The target, a recombinase family protein from Lachnospiraceae, poses a problem of mixed chemistry: its largely helical surface sets methionines, leucines and tyrosines among charged side chains, so a partner must cover nonpolar groups while accommodating nearby charges. All structures and binding outcomes described here are computed, not measured.

Target sequence: MQIYGYHRTSTKEQHLDRGIQEIERYCNEHEMALTNIFTDQETGKNFNRPRYTVLVEDVLRPGDILIVTELDRLGRNKYDTMQQIQRIKNMGVRLMVLELPTTLMDLSVMDNAMANYIKTNAFKKKE

Starting minibinder, the initial lead: NEDEEEEEKLRLFMKLFKKRLKKELDDSELLMFRLLMRMVAEGEEEDEDEEEEEQESEVARMMKEKVQKIMEKTMVELKELLQ

In silico complex, binder last:
Amino acid sequence: MQIYGYHRTSTKEQHLDRGIQEIERYCNEHEMALTNIFTDQETGKNFNRPRYTVLVEDVLRPGDILIVTELDRLGRNKYDTMQQIQRIKNMGVRLMVLELPTTLMDLSVMDNAMANYIKTNAFKKKE
Amino acid sequence: NEDEEEEEKLRLFMKLFKKRLKKELDDSELLMFRLLMRMVAEGEEEDEDEEEEEQESEVARMMKEKVQKIMEKTMVELKELLQ
């Protein structure tokens, strides 16, 4: 079992990047032996992730842990992110998302969107 | 009053639905559900996403189907509680 991080950094000074520091701090505080953090640099409007590609295609193995700070680091959009979540699950890799705001771990923060979805897809059909 | 009963019905449905989601979805699927709800919230502001009809992925479609089945089970459970 190996523990990897992934992050897309917006800063050229990677040691100052908050996301990289958060992954390192989390692993240190929880006595998790972090093997490496793969990083891609966020550039302009073009979505480029060569280090992520190497990580998922050549490095991660069943039983490994992948740590990211936020879900939006995994994909270019929400559909792509869902595909990456499924891909990681299919590889037998555990995905840990550190900075899902703890309030978003509580489904109640999505009550408005959830209520609208329910009204459209469940209650409209009660005729 | 009938309007108050409908609001209470929705509230009870939401409670049962959240409970069933946590029971039936694994951690990865809960992450995908959160993304689905974000799309719903954004759709209310942008609506239709006319700019680019990003092709719905197979994963997203399967996730929506699983959520729909959970809603159907929740509706059955709600009707039993109200009868």
């Amino acid at each position: 079992m190996q523990i990897y991080g992934y992050h897309r950094t917006s800063t050229k000074e990677q040691h100052l990047d908050r996301g990289i520091q958060e992954i390192e701090r989390y692993c240190n505080e929880h006595e998790m032996a972090l093997t490496n953090i793969f990083t891609d640099q966020e550039t302009g409007k073009n979505f480029n992730r060569p280090r992520y590609t190497v990580l998922v295609e050549d490095v991660l193995r069943p039983g490994d842990i992948l740590i990211v700070t936020e879900l939006d680091r995994l994909g270019r959009n929400k559909y792509d992110t869902m595909q990456q979540i499924q891909r990681i699950k299919n590889m037998g890799v555990r995905l840990m998302v550190l900075e899902l705001p703890t309030t978003l771990m509580d489904l109640s923060v999505m009550d408005n969107a959830m209520a609208n979805y329910i009204k459209t897809n469940a209650f409209k059909k009660k005729e | 009053n009938e309007d108050e009963e409908e609001e209470e019905k929705l509230r009870l449905f939401m409670k049962l639905f959240k409970k069933r989601l946590k029971k039936e979805l694994d951690d990865s699927e809960l992450l995908m559900f959160r993304l689905l709800m974000r799309m719903v919230a954004e759709g209310e502001e942008e609506d239709e996403d006319e700019e680019e009809e990003e092709q719905e992925s197979e994963v997203a479609r399967m996730m929506k189907e699983k959520v729909q089945k959970i809603m159907e089970k929740t509706m059955v459970e709600l009707k039993e509680l109200l009868q």

The first variant, Ala60Met, lengthens a binder residue in helix 4 that rests on target Tyr79. Judged against the current lead, it confers no appreciable change in predicted binding and is not retained. Met60 also reaches target Met82, but binder Val59 loses target Gln86, which may offset the gain.

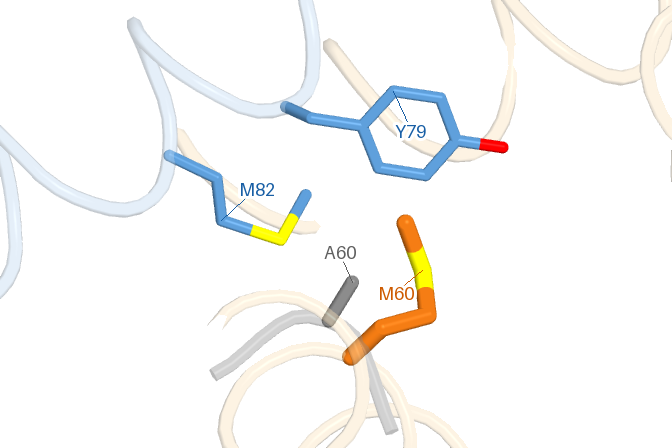
Ala60Met beside target Tyr79 and Met82, with the old side chain gray, the new one orange and target residues blue. These views use one predicted model apiece and draw its polar contacts as dashes; the discussion ignores those that don't recur across predictions.

Phe13Val/Met37Trp changes binder Phe13 in helix 1, which touches target Ile118 and Phe123, and Met37 in helix 2, which lies against target Met110, Ala113, Met114 and Tyr117. The mutant looks like a step backward in the model and is set aside. No reliable pose emerges; valine may leave a gap, or tryptophan may crowd a space suited to a flexible chain.

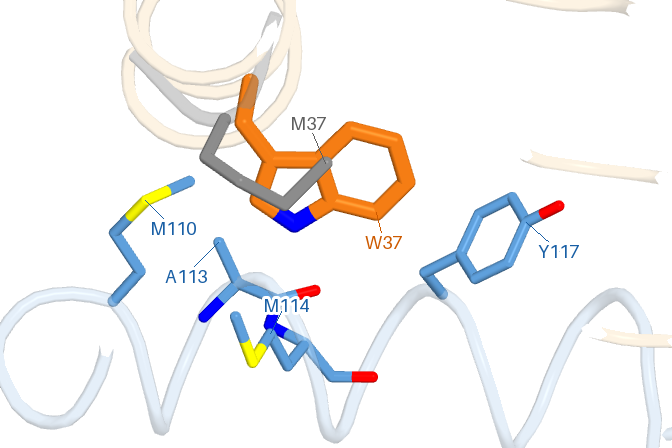
Met37Trp with target Met110, Ala113, Met114 and Tyr117.

Met32Leu/Glu56Ile/Met71Tyr alters the binder's contacts with target Met82 and Ile85 (from helix 2), Tyr79 (from a loop), and Tyr117, Ile118 and Asn121 (from helix 4), respectively. Predicted affinity probably sinks below that of the current lead, which stands. The complex cannot be modelled confidently, leaving the responsible substitution unidentified.

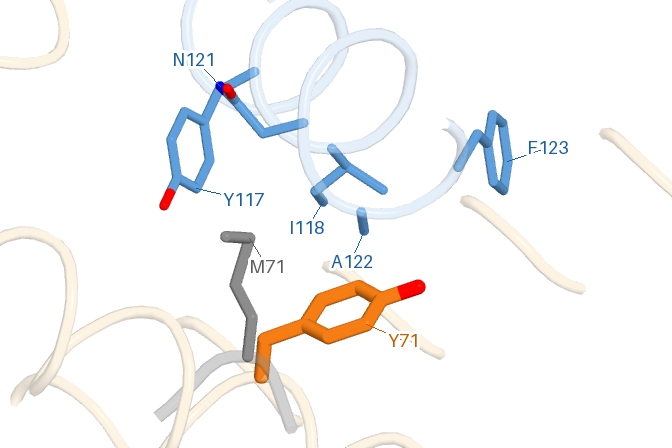
Met71Tyr with target Tyr117, Ile118, Asn121, Ala122 and Phe123.

Met32Glu/Leu35Phe revisits binder Met32 together with Leu35, one turn along helix 2, which nestles against target Leu71, Thr81 and Met82. Computationally, this binder compares very unfavorably with the current lead and is dropped. Its placement is uncertain, but burying a carboxylate beside a bulky ring in this largely nonpolar patch is plausibly costly.

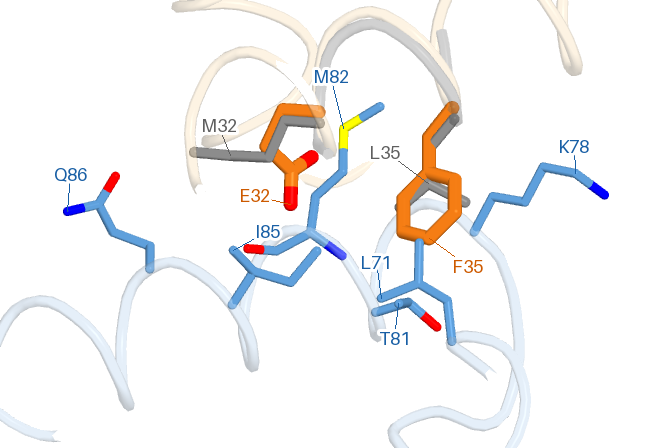
Leu35Phe and Met32Glu, laid onto the earlier design's pose, near target Leu71, Thr81, Met82 and Ile85.

Phe17Ile/Leu35Trp enlarges the same leucine and shrinks binder Phe17, which covers target Met114 and Ile118 from helix 1. On this prediction, the pair would weaken binding, so the lead is unchanged. No dependable pose results. Both aromatics at position 35 accompany losses, suggesting limited room, although neither is tested alone.

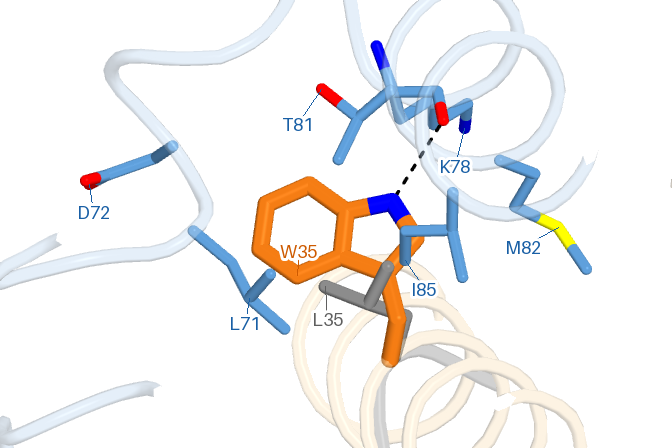
Leu35Trp with target Leu71, Lys78, Thr81, Met82 and Ile85.

Phe13His alone replaces the binder ring that touches target Ile118 and Phe123. Judged against the current lead, it confers improved predicted binding and becomes the new lead. His13 keeps Ile118, but it and binder Leu10 and Met75 lose Phe123, while binder Phe17, Phe33 and Leu36 gain target Tyr117, Met110 and Met82, respectively. A smaller, still planar ring may let the helices settle more closely elsewhere.

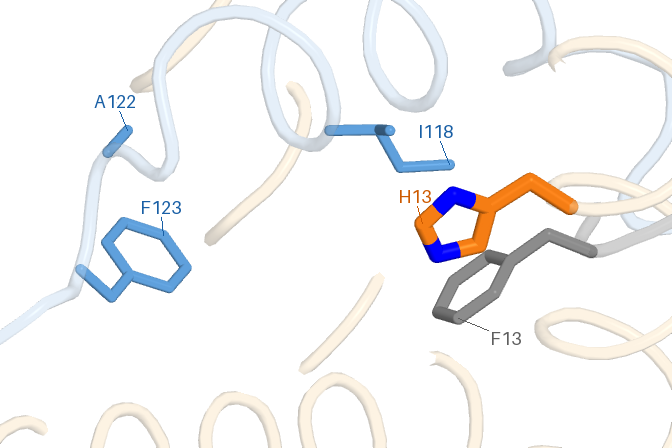
Phe13His with target Ile118, Ala122 and Phe123.

Leu31Phe/Arg34Lys/Met39Lys lies entirely in binder helix 2. Leu31 meets target Leu71, Val97 and Leu104; Arg34 touches target Leu100, Thr103 and Met110 and hydrogen-bonds to the Asp106 backbone; Met39 contacts target Lys78, Tyr79 and Met82. The modelled mutant looks like a large step backward and is discarded. Without a trustworthy pose, crowding at position 31, loss of the guanidinium group and repulsion from Lys78 all remain possible causes.

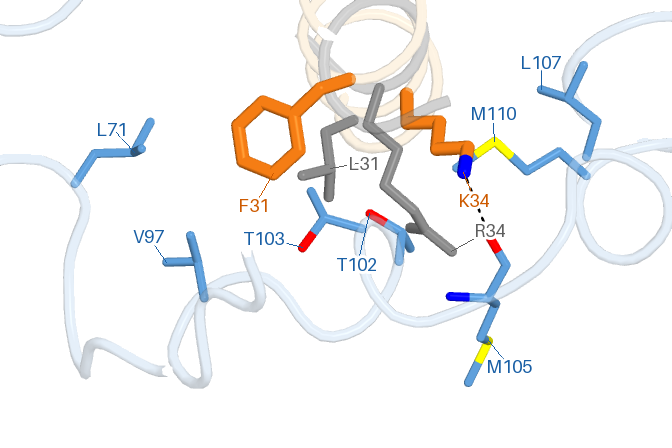
Arg34Lys and Leu31Phe with target Leu71, Val97, Thr103 and Met110.

Lys18Met/Leu21Tyr/Val40Ala changes two binder helix 1 residues that touch target Leu107, with Lys18 also contacting target Met114 and forming a salt bridge to Asp111. Binder Val40, in helix 2, meets target Asn116, Tyr117 and Phe123. Predicted affinity probably falls far below that of the current lead, which is kept. Met18 retains only Met114, Tyr21 has no stable partner, and Ala40 retains only Tyr117. Losing both the ion pair and cover over Leu107 likely contributes.

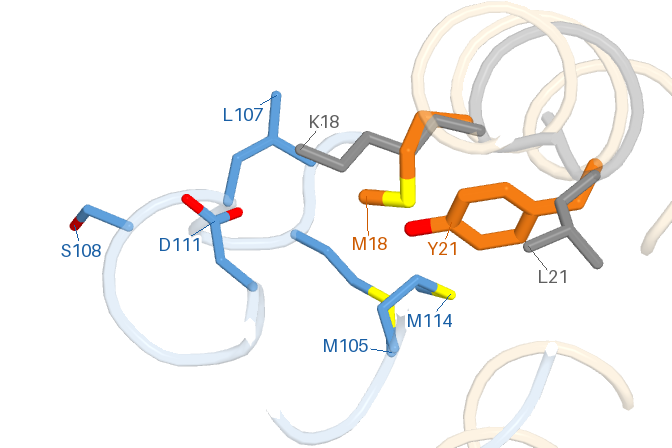
Lys18Met and Leu21Tyr with target Leu107, Asp111 and Met114.

In Phe33Met/Leu36Val, the original helix 2 residues lie on target Met110 and Met114, and on target Met82 and Phe123, respectively. Computationally, the variant binds much less favorably than the current lead and goes no further. Its binding mode is unresolved; smaller side chains may underfill the interface, and valine also favors helices less than leucine does.

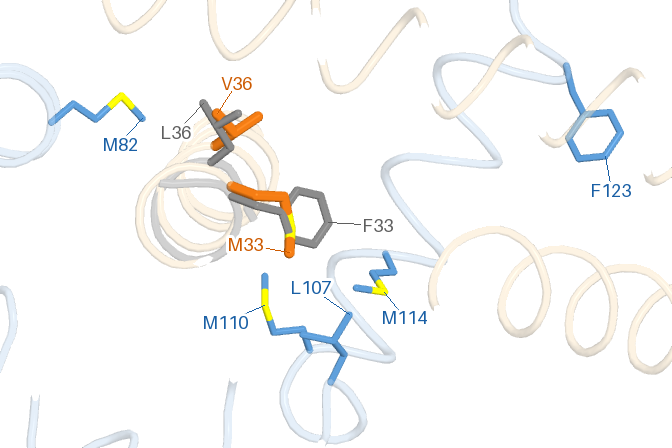
Phe33Met and Leu36Val with target Met82, Met110, Met114 and Phe123.

Leu21Asp places a charge where the binder leucine touches target Leu107. On this prediction, binding would be much weaker, and the lead stands. No confident complex forms in the model. Together with the earlier tyrosine variant, this single substitution suggests that Leu107 needs a compact nonpolar partner.

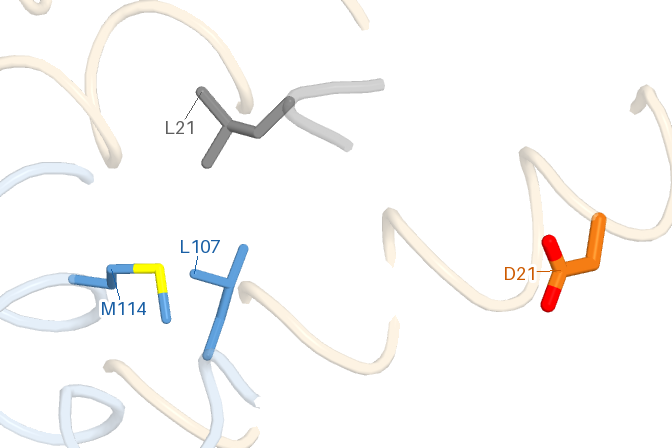
Leu21Asp, laid onto the earlier design's pose, near target Leu107 and Met114.

Leu31Met/Glu48Asn changes the binder leucine against target Leu71, Val97 and Leu104, along with a helix 3 glutamate that lacks a steady target partner. Relative to the current lead, the pair confers improved predicted binding and is carried forward. Met31 preserves those contacts and adds target Leu95, while Asn48 stays uninvolved. A flexible chain plausibly fits this pocket better, though its effect is not isolated.

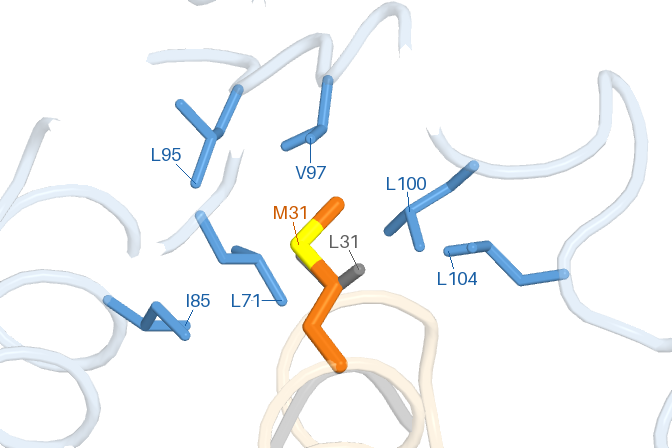
Leu31Met with target Leu71, Leu95, Val97 and Leu104.

Arg34Met/Ala41Glu/Glu42Asp again concerns binder helix 2. Arg34 now touches target Leu100, Pro101 and Met110 and hydrogen-bonds to the Asp106 backbone, Ala41 grazes target Ala113, and Glu42 pairs with target Lys78. In the model, the mutant looks essentially neutral and is not adopted. Met34 keeps Leu100 and Met110, Glu41 rests on Ala113, and Asp42 maintains the salt bridge. The arginine's hydrogen bond thus appears dispensable in this combination.

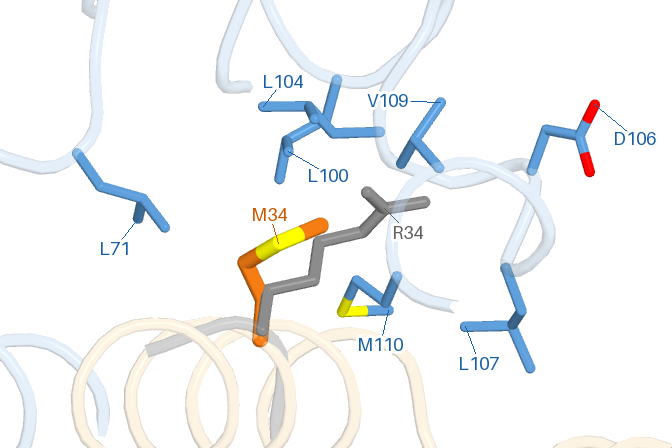
Arg34Met with target Leu100, Asp106 and Met110.

Arg38Glu/Asp47Leu/Ser57Pro reverses the charge of a binder helix 2 residue that lies against target Lys78 and pairs with target Glu99. Binder Asp47, in helix 3, has no persistent contact, and Ser57, in a loop, only brushes target Tyr79. Predicted affinity probably rises above that of the current lead, and this variant replaces it. Glu38 stays against Lys78 without the Glu99 bridge, Leu47 remains unengaged, and Pro57 settles on target Tyr79 and Gln83. Relief of repulsion near Lys78 or a stiffer, better-packed loop could each explain the gain.

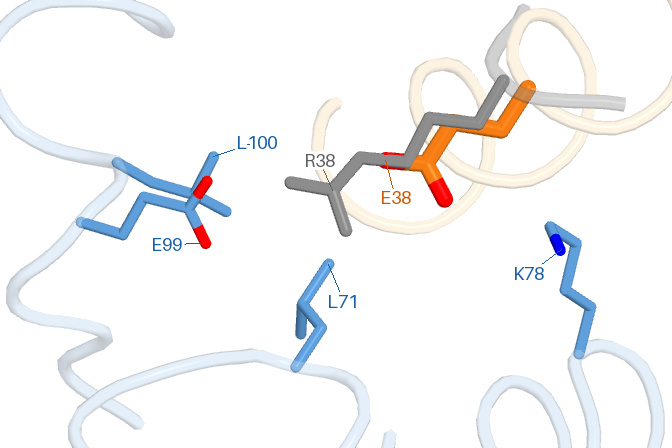
Arg38Glu with target Leu71, Lys78, Glu99 and Leu100.

Lys9Arg/Lys22Arg/Asp27Glu preserves every charge. Of these binder residues, only Lys22 in helix 1 steadily engages the target, touching Leu107 and hydrogen-bonding to the Met105 backbone. Computationally, the variant binds comparably to the current lead, which remains. Arg9 makes no lasting contact and Arg22 barely reaches its partners, whereas Glu27 pairs with target Arg94 and touches Leu104, so gains and losses may cancel.

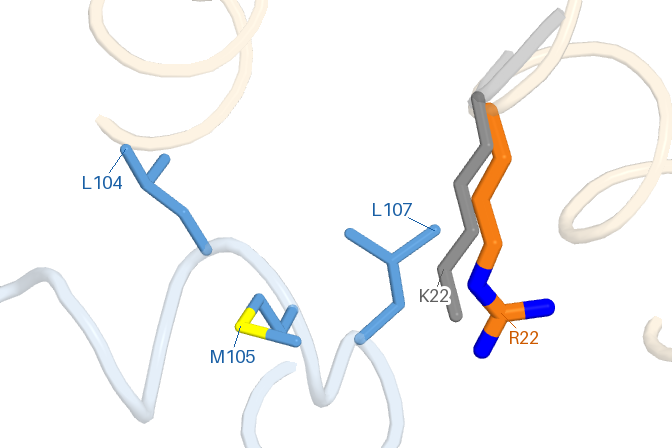
Lys22Arg with target Leu104, Met105 and Leu107.

Asp27Glu is next tested alone, extending the otherwise unengaged binder aspartate at the start of helix 2. On this prediction, binding would be no different, and the substitution is not kept. The bridge to target Arg94 reappears, but solvent competition may leave such an ion pair little net value.

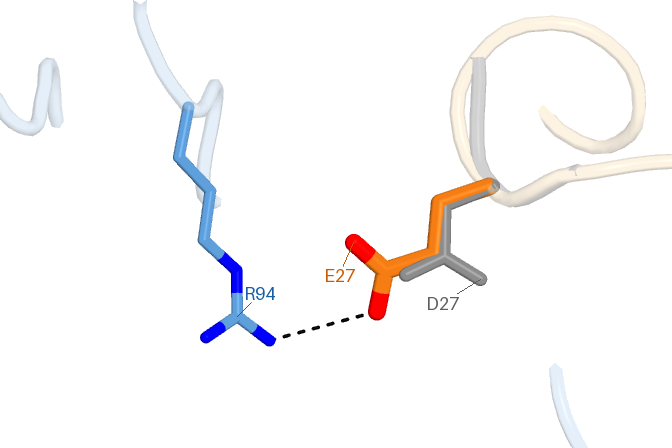
Asp27Glu with target Arg94.

Met71Val shortens the binder helix 4 residue resting on target Tyr117 and Ile118. Judged against the current lead, it confers little change in predicted binding and is left out. Val71 keeps only Tyr117; new contacts from binder Leu30 and Phe33 to target Met105 and Leu107, respectively, may compensate.

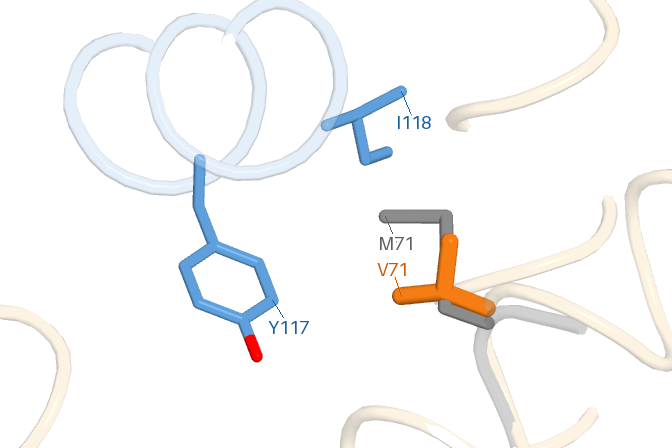
Met71Val with target Tyr117 and Ile118.

Leu35Asn/Gln68Arg replaces the binder leucine against target Leu71, Thr81 and Met82, and a helix 4 glutamine that hydrogen-bonds to target Tyr117. The modelled mutant looks like a major step backward and is rejected. Asn35 hydrogen-bonds to the target Lys78 backbone but abandons Leu71 and Thr81, while Arg68 approaches the like charge of target Lys125. Lost nonpolar packing and repulsion may both contribute.

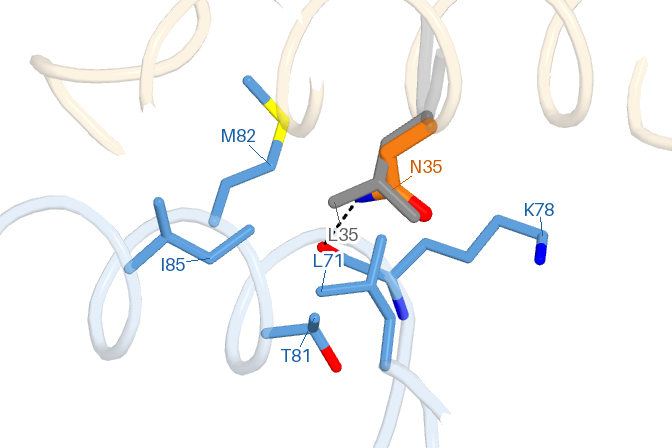
Leu35Asn with target Leu71, Lys78, Thr81, Met82 and Ile85.

The best design overall carries Phe13His/Leu31Met/Arg38Glu/Asp47Leu/Glu48Asn/Ser57Pro. It has a confidently modelled interface and is predicted to bind far better than the starting design.

Final sequence: NEDEEEEEKLRLHMKLFKKRLKKELDDSELMMFRLLMEMVAEGEEELNDEEEEEQEPEVARMMKEKVQKIMEKTMVELKELLQ

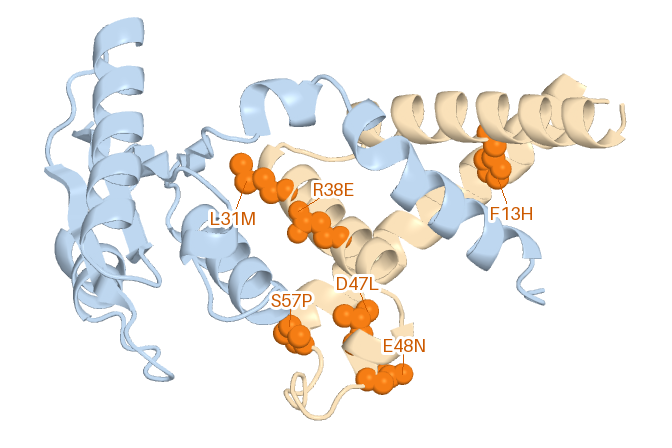
The final complex, with the target pale blue, the binder pale orange and side chains that differ from the start as orange spheres.

The predictions favor a well-fitted nonpolar core on binder helix 2: flexible Met31 against target Leu71, Leu95, Val97 and Leu104; Met32, Leu35, Leu36 and Met39 around target Met82; and Phe33 and Met37 over target Met110 and Met114. From helix 1, they favor Leu21 on target Leu107, with Phe17 and the smaller His13 ring on target Ile118. Around this core, the favored design places Lys18 opposite target Asp111, acids at positions 38 and 42 beside target Lys78, Pro57 on target Tyr79, and neutral Gln68 at target Tyr117. Binder positions 27, 60 and 71 tolerate some change in length without predicted benefit. The clearest thing to avoid is an acid at position 21. On evidence from combined substitutions, the predictions also disfavor aromatics at 31, 35 or 37, polar groups at 32 or 35, smaller residues at 33 and 36, and positive charges facing target lysines.